Interface edits in an antibody Fv directed at an AMED_5909 family protein

The target was an AMED_5909 family protein from Allokutzneria, or possibly one domain of it. Its site was a largely helical surface that mixed charged and aromatic side chains.

Target sequence: MRVTTWSQAMGVRTLRDAHEAVRQLRPAPDAPLRDWRDFHERSAAVYTQVADVDRGHHHEALYWVNRDTERAHDFAQLIDRAIRGPR

Starting Fv: VH: EVKLEESGGGLVQPGGSMKLSCVASGFIVSDRFMNWVRQSPEKGLEWVAEIMMKSPGGGTHYAESVKGRFTISRDDSKSSVYLQMNNLRPEDTGIYYCTRTHHGAFKYWGQGTLVTVSA VL: DIVLTQSPASLAVSLGQRATISCRASESLDDSAGGEFNWFQQKPGQPPKLLIYSTSMLASGVPARFSGSGSGTDFSLNIHPMEEDDIAMYFCQQHFKMPQTFGGGTKLEIK

The predicted pose of the binder on its target:
């Protein structure tokens, strides 16, 4: 399965396809912090949708929602610190 | 400043029980993945248990070797995470670390508490 | 479970030279979403200290002489130039597939 947009990723219907779609949309290691924050937010949305439609993997999908939510918050904090600088 | 301090370790006989505590400061424990990781000379570093952020979804997960015997829990009012260990075995011997994630990695570790399971 | 095999088990490096520690996964990690490959340093009597997260991201406060790389089954930690403060045990860790697993460690010494 080839995925190049988040619109395509939101259409997956299984946890396995969600993993593959999210992997294909992962930013480069040196991407801007905002790209990483957005990646985790959008990834959480994909797993949220999959938790509803892939009933055999409901709790597993919610694990990834929880994980991505935490990471998005971590990047948001880094972005805030970069804008304000050291205090 | 994030700080973690484990306690509750000691000597216990096989089949016994023990409860470890991890007191956290500098953050809200229910807003983070919290983990127990143990270390022994024989097996090295082993992930033992995790408790997810309370929301969304929440939940706990365990290494297969401890499933059914260990329970991770938290108490936000005490800023603490616990590991209840039942039916202990000699292979559970090790230093038990409480950890908190940052960017998905174990950045914050306590000093560890030693658990020795020996007849 | 993913087995991480570190090599070498022990490594002695002269001050100022390059140290390279390898970690091989028992199966490819390329097909896992959002996973992390991390490196830790541990000195006697201390908990592990995070050095590298997400394969190549330097943790806050870690000197730039540390770097990480890899994909699939093959990952490495590089230290250049080697300094006295770098004498320690080093562990790799994966969080691509549950359960999370660690490598067996590499002892790094001054030659």
């Amino acid at each position: 399965m080839r995925v190049t947009t988040w619109s395509q990723a939101m259409g997956v219907r299984t946890l396995r396809d969600a993993h593959e779609a999210v992997r294909q949309l992962r930013p480069a290691p040196d991407a801007p912090l905002r790209d990483w924050r957005d990646f985790h937010e959008r990834s959480a949305a994909v797993y949220t949708q999959v938790a509803d439609v892939d009933r055999g993997h409901h709790h597993e999908a919610l694990y990834w929602v929880n994980r991505d939510t935490e990471r998005a918050h971590d990047f948001a904090q880094l972005i805030d610190r970069a804008i304000r600088g050291p205090r | 400043e994030v700080k973690l301090e484990e306690s509750g370790g000691g000597l216990v006989q096989p089949g016994g029980s023990m409860k470890l505590s991890c007191v956290a400061s500098g953050f809200i424990v229910s807003d983070r993945f919290m983990n127990w990781v143990r270390q022994s000379p024989e097996k090295g570093l082993e992930w033992v248990a995790e408790i997810m952020m309370k929301s969304p979804g929440g939940g706990t997960h365990y290494a297969e070797s401890v499933k059914g015997r260990f329970t991770i829990s938290r108490d936000d009012s005490k800023s603490s995470v616990y590991l209840q260990m039942n039916n202990l075995r000699p292979e559970d011997t090790g230093i038990y670390y409480c950890t908190r994630t940052h960017h998905g990695a174990f950045k914050y570790w306590g000093q560890g508490t030693l658990v020795t399971v020996s007849a | 479970d993913i087995v991480l095999t570190q090599s070498p088990a022990s490594l002695a490096v002269s001050l100022g030279q390059r140290a390279t520690i390898s970690c091989r996964a028992s199966e490819s990690l390329d097909d896992s979403a959002g996973g992390e490959f991390n490196w830790f340093q541990q000195k006697p009597g201390q908990p592990p200290k995070l050095l590298i997260y997400s394969t190549s991201m330097l943790a806050s406060g870690v000197p730039a002489r540390f770097s990480g790389s890899g994909s699939g089954t093959d990952f490495s930690l590089n230290i250049h130039p080697m300094e006295e403060d770098d004498i320690a045990m080093y562990f790799c860790q994966q969080h691509f597939k549950m359960p999370q697993t660690f490598g067996g460690g590499t002892k790094l010494e001054i030659k």

All structures and effects on binding were computed with a model, and none was measured. Binder residues are marked HC (heavy chain) or LC (light chain), and unmarked residues are the target's. Numbering runs sequentially along each chain and follows no antibody scheme.

Initially, the HC loops lay along the helical stretch from Y63 to L78, which included the acidic E70 and D74. The LC loops met H19, V22, Y63 and the basic R67 and R71. Each step was made on, and compared with, the best design so far, called the reference.

Step 1. HC M52->G, HC P56->L and LC G35->D were made together. In CDR-H2, the methionine had rested against Y63 and N66, and the proline against V65, N66 and T69, with a backbone hydrogen bond to N66. The LC glycine had grazed R26 and R67. The design ranked far worse and could not be placed reliably on the target. Lost packing and a more flexible CDR-H2 were plausible causes, although no edit was isolated.

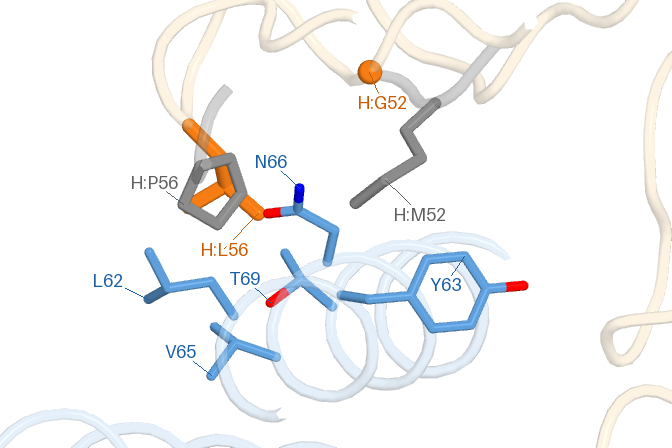
HC P56->L and HC M52->G are shown with target L62, Y63, V65, N66 and T69, with old side chains gray, new ones orange and target residues blue. Throughout, dashed lines are the polar contacts of just the one model drawn; the text goes by what most predictions agree on, which may be fewer bonds.

Step 2. HC M52->Y alone replaced the methionine lying against Y63 and N66. This edit was expected to hurt, and no dependable binding orientation emerged. A rigid ring may have fitted poorly where a flexible chain could follow the helix surface.

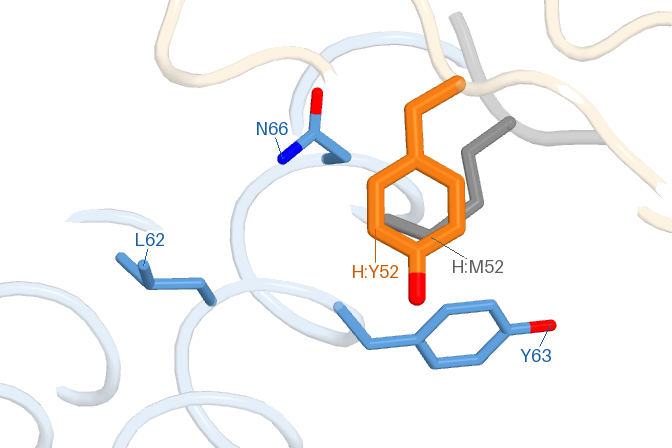
HC M52->Y is shown with target L62, Y63 and N66.

Step 3. HC T101->V and LC D31->T changed a CDR-H3 threonine hydrogen-bonded to E70 and a CDR-L1 aspartate at the edge of R23. The pair ranked worse. The valine lay against Y63, the new threonine found no lasting partner, and LC E36 lost its salt bridge to R71. Valine resembles threonine in shape but lacks the hydroxyl, so losing the bond to E70 probably contributed.

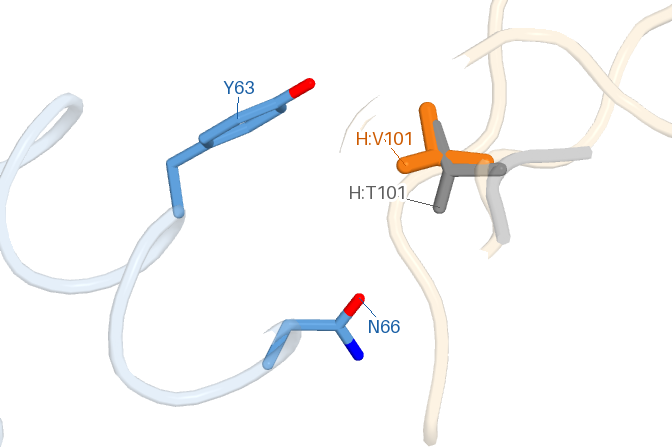
HC T101->V is shown with target Y63 and N66, the old binder overlaid on the new pose.

Step 4. HC R32->W replaced the CDR-H1 arginine that formed salt bridges with E70 and D74. The variant ranked far worse, and its position on the target was uncertain. The acidic pair likely needed a positive partner, which tryptophan could not supply.

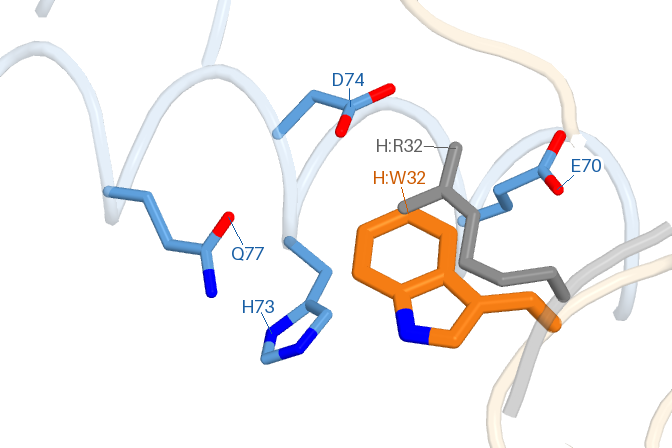
HC R32->W is shown with target E70, H73, D74 and Q77.

Step 5. HC H102->L and LC S32->P altered residues that had only brushed D74 and R23, respectively. The design ranked better and became the reference. The leucine settled against D74, while the proline fitted against H19, V22 and W64 and made a backbone hydrogen bond to R26. Proline may have stiffened CDR-L1 while covering nonpolar surface, but either edit could have supplied the gain.

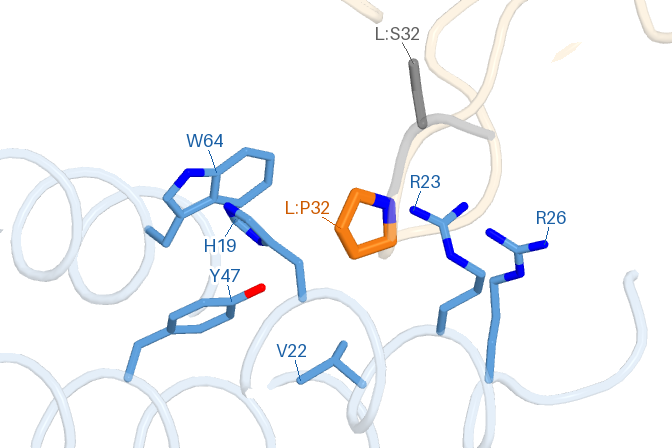
LC S32->P is shown with target H19, V22, R23, R26, Y47 and W64, the old binder overlaid on the new pose.

Step 6. HC T101->V, HC L102->F and LC Y53->R were combined. The threonine had bonded to E70 and the leucine had touched D74, whereas the framework tyrosine had no consistent contact. The result ranked far worse, with no trustworthy model of the complex. Removing the hydroxyl was again a suspect, though the larger ring or the added charge could also have mattered.

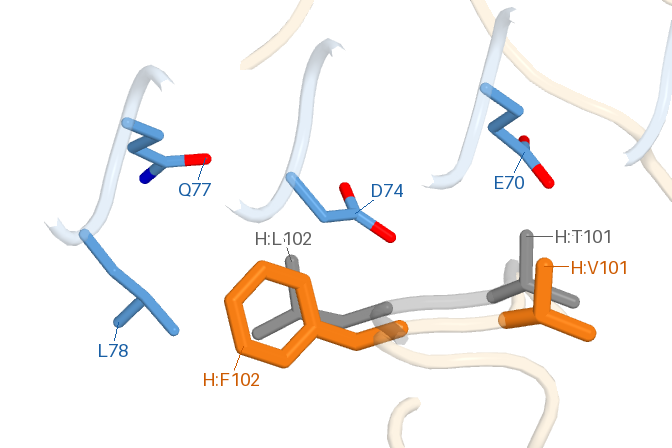
HC L102->F and HC T101->V are shown with target E70, D74, Q77 and L78.

Step 7. HC R32->F put a phenyl ring in place of the arginine paired with E70 and D74. It was expected to hurt greatly. The ring lay against H73 instead, and the salt bridges were gone. Together with step 4, this suggested that aromatic bulk could not substitute for charge pairing here.

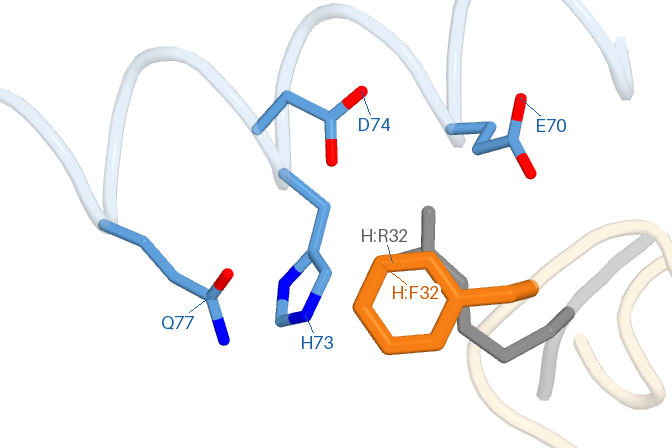
HC R32->F is shown with target E70, H73, D74 and Q77.

Step 8. HC T101->Q and LC P32->D replaced the threonine bonded to E70 and the proline that met H19, V22, R26 and W64. This design ranked far worse. Glutamine scarcely contacted E70, and aspartate only skimmed H19 and R23. The longer amide probably missed the threonine's bonding geometry, and a carboxylate seemed ill suited to the proline's nonpolar patch.

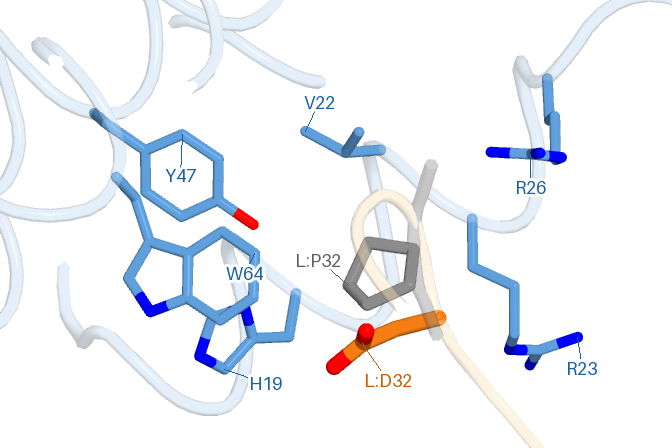
LC P32->D is shown with target H19, V22, R23, R26, Y47 and W64.

Step 9. HC H103->L was paired with LC A33->Y. The histidine had lain against D74, F75 and L78, its backbone bonded to D74, while the alanine sat loosely near R26, W36, F39, H40 and R67. The edits were expected to help, and both were kept. Leucine preserved the histidine's contacts and added a backbone hydrogen bond to R71. Tyrosine lodged among F39, H40, W64, R67, D68 and R71, hydrogen-bonding to the side chain and backbone of D68. Filling this space with a polar-tipped ring was a likely benefit, although its share could not be separated from the leucine's.

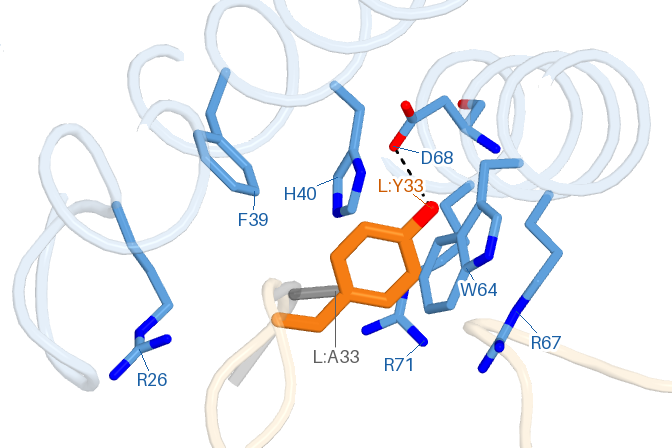
LC A33->Y is shown with target R26, F39, H40, W64, R67, D68 and R71.

Step 10. HC R32->N and HC F33->L changed the arginine bridging E70 and D74 and its neighbor, which covered Y63, N66, R67 and E70. The variant ranked far worse. Asparagine merely grazed H73, leucine retained only packing against E70, and CDR-H2 lost its backbone bonds to N66. Removing both charge and ring apparently disturbed the heavy chain's seating along the helix.

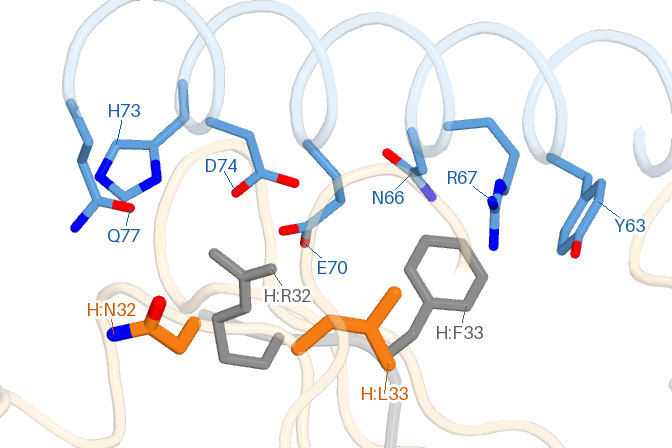
HC F33->L and HC R32->N are shown with target Y63, N66, R67, E70, H73, D74 and Q77.

Step 11. HC S55->Y, HC G104->Q and LC G34->Y enlarged residues that had lightly touched N66, R71 and R26, respectively. Together they ranked far worse. HC Y55 remained marginal, HC Q104 engaged R67 and R71, and LC Y34 met W64 and R71. However, LC D30 lost its salt bridge to R23, and LC D31 its backbone bond to R26. The added bulk may have displaced CDR-L1 at a cost that the new contacts did not repay.

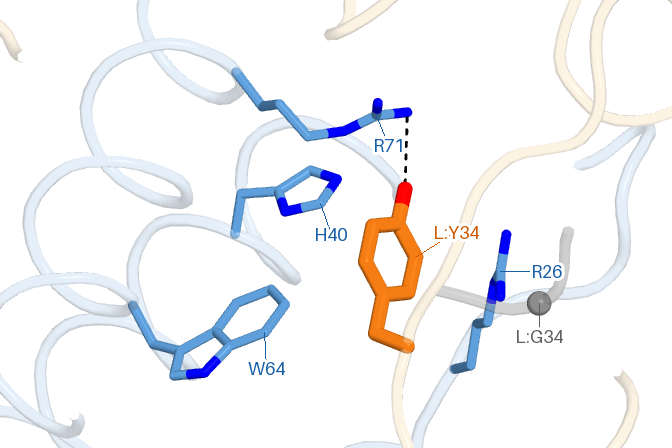
LC G34->Y is shown with target R26, H40, W64 and R71, the old binder overlaid on the new pose.

Step 12. LC D31->S replaced an aspartate whose backbone was hydrogen-bonded to R26. The design ranked better and was carried forward. Serine kept that bond, and LC Y33 gained one to the backbone of W64, although HC L103 lost its bond to R71. A smaller, neutral side chain may have let the loop settle more favorably, but the contacts gave no clear explanation. Threonine here, in step 3, had not been tested alone.

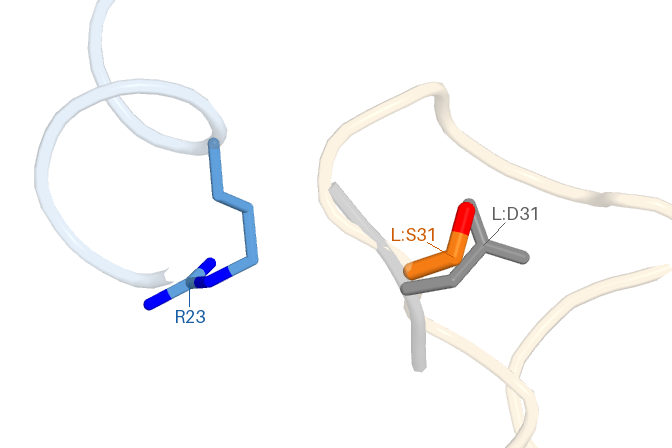
LC D31->S is shown with target R23.

Step 13. HC L103->M and HC G104->A changed the leucine lying against D74, F75 and L78 and a glycine bordering E70 and R71. The combination was expected to hurt substantially. Methionine no longer covered L78, alanine pressed on R71, and HC L102 lost its packing against D74. Branched leucine may have fitted the nonpolar patch better, or the loop may have needed glycine's backbone freedom.

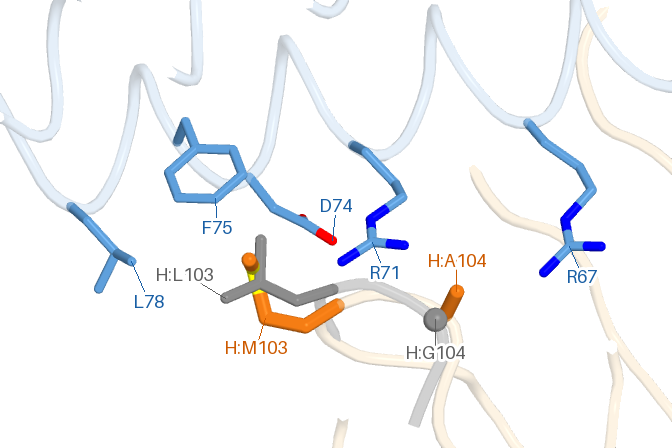
HC L103->M and HC G104->A are shown with target R67, R71, D74, F75 and L78.

Step 14. The edits were HC M53->L, LC H95->N and LC M98->L. The HC methionine had contacted N66, T69 and E70, the histidine's backbone had bonded to R67, and the LC methionine had hardly reached Y63. Ranking better, this design became the reference. HC L53 kept a backbone bond to N66 but packed only against T69 and E70, LC N95 kept the bond to R67, and LC L98 closed against Y63. Better coverage of Y63 may have outweighed the hydrogen bonds lost from HC P56 to N66 and from LC Y33 to W64, but credit belonged to the set.

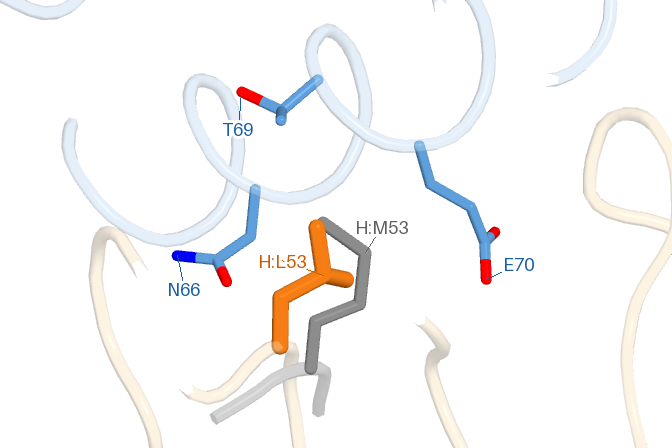
HC M53->L is shown with target N66, T69 and E70.

Step 15. LC E36->Q and LC F96->V replaced a glutamate salt-bridged to R67 and R71 and a phenylalanine resting on W64. The result ranked worse. Glutamine made only glancing contact with those arginines, as did valine with W64 and R67. The lost negative charge, the lost aromatic surface or both probably accounted for the decline.

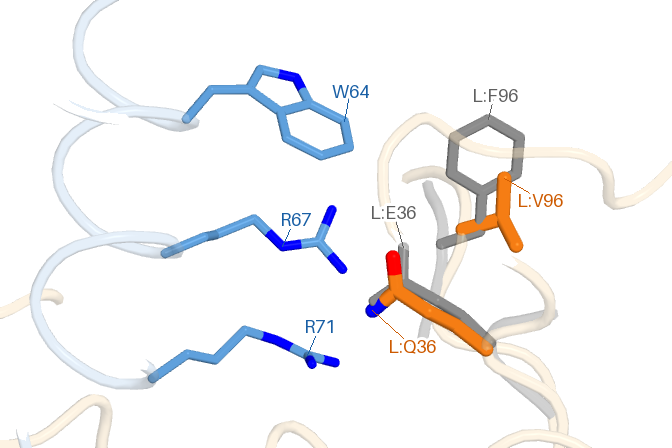
LC E36->Q and LC F96->V are shown with target W64, R67 and R71.

Step 16. HC G104->Y, LC Y33->Q and LC L98->S changed the glycine near E70 and R71, the tyrosine bonded to D68 and the leucine against Y63. The design ranked far worse. The Fv shifted, with HC Y104 reaching H40, R71 and F75, LC Q33 moving to H19 and W64, and LC S98 holding no stable contact. The new tyrosine evidently did not compensate for the lost light-chain packing, and may itself have forced the shift.

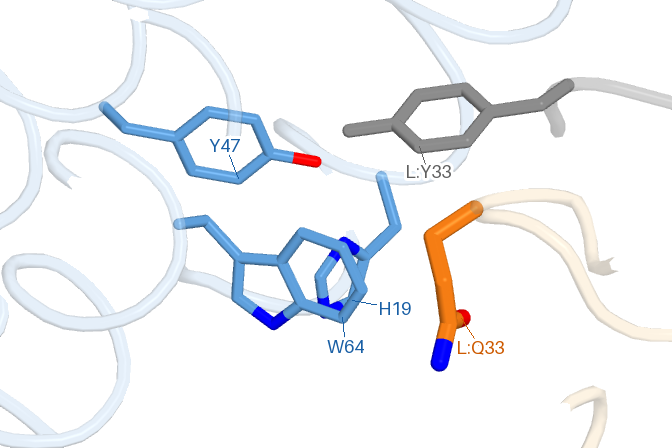
LC Y33->Q is shown with target H19, Y47 and W64, the old binder overlaid on the new pose.

Step 17. LC P32->N alone replaced the proline that lay against H19, V22 and W64 and bonded through its backbone to R26. This was expected to hurt severely. Asparagine had no persistent contact, LC S31 lost its bond to R26, and LC Y33 came away from H40 and R67. Proline therefore appeared both to supply packing and to position its neighbors.

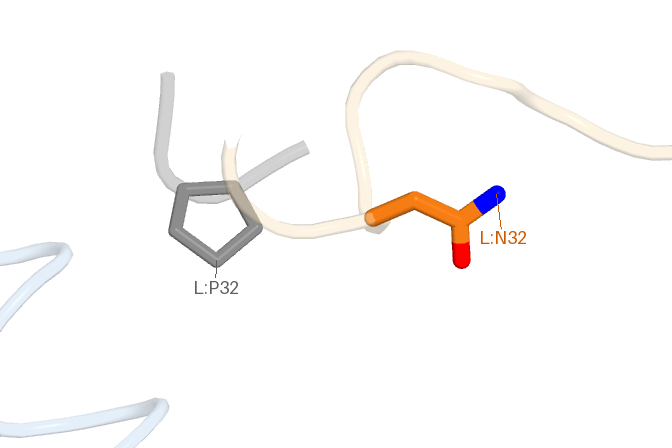
LC P32->N is shown with the old binder overlaid on the new pose.

The best design was that of step 14, which ranked far better than the start and had a confidently predicted interface. It carried HC M53->L, HC H102->L, HC H103->L, LC D31->S, LC S32->P, LC A33->Y, LC H95->N and LC M98->L.

Final Fv: VH: EVKLEESGGGLVQPGGSMKLSCVASGFIVSDRFMNWVRQSPEKGLEWVAEIMLKSPGGGTHYAESVKGRFTISRDDSKSSVYLQMNNLRPEDTGIYYCTRTLLGAFKYWGQGTLVTVSA VL: DIVLTQSPASLAVSLGQRATISCRASESLDSPYGGEFNWFQQKPGQPPKLLIYSTSMLASGVPARFSGSGSGTDFSLNIHPMEEDDIAMYFCQQNFKLPQTFGGGTKLEIK

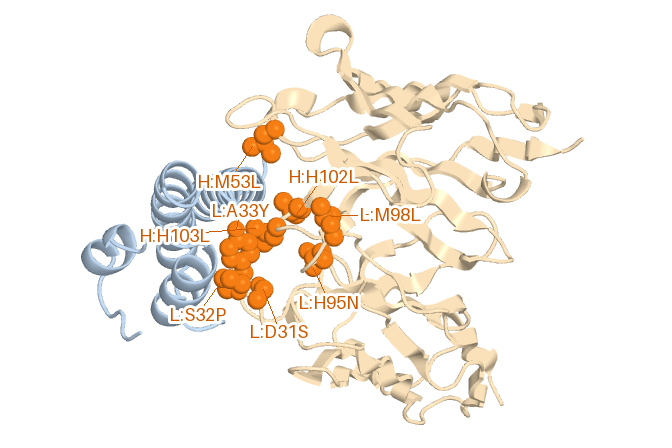
The whole final complex is shown with the target pale blue, the binder pale orange and side chains that differ from the start as orange spheres.

The predictions favored a binder that matched both charged patches of the site. Acidic E70 and D74 were met by positive HC R32, with the short hydroxyl side chain of HC T101 also at E70, while basic R67 and R71 were met by negative LC E36. In CDR-L1, the preferred arrangement was small, neutral LC S31, rigid LC P32 against H19, V22 and W64, and aromatic LC Y33 reaching D68. Hydrophobic packing completed the interface: HC F33, HC M52 and LC L98 around Y63, HC L53 and HC P56 at T69, LC F96 on W64, HC L102 beside D74, and HC L103 on F75 and L78.

Single edits supported the choices of HC R32, HC M52, LC S31 and LC P32, whereas the rest were inferred from combinations. The predictions disfavored removing the paired charges, changing HC M52 to tyrosine, or making LC P32 polar. Every design that enlarged HC G104 also ranked far worse, though always alongside other edits, which suggested that new contacts were worth little when they displaced established ones.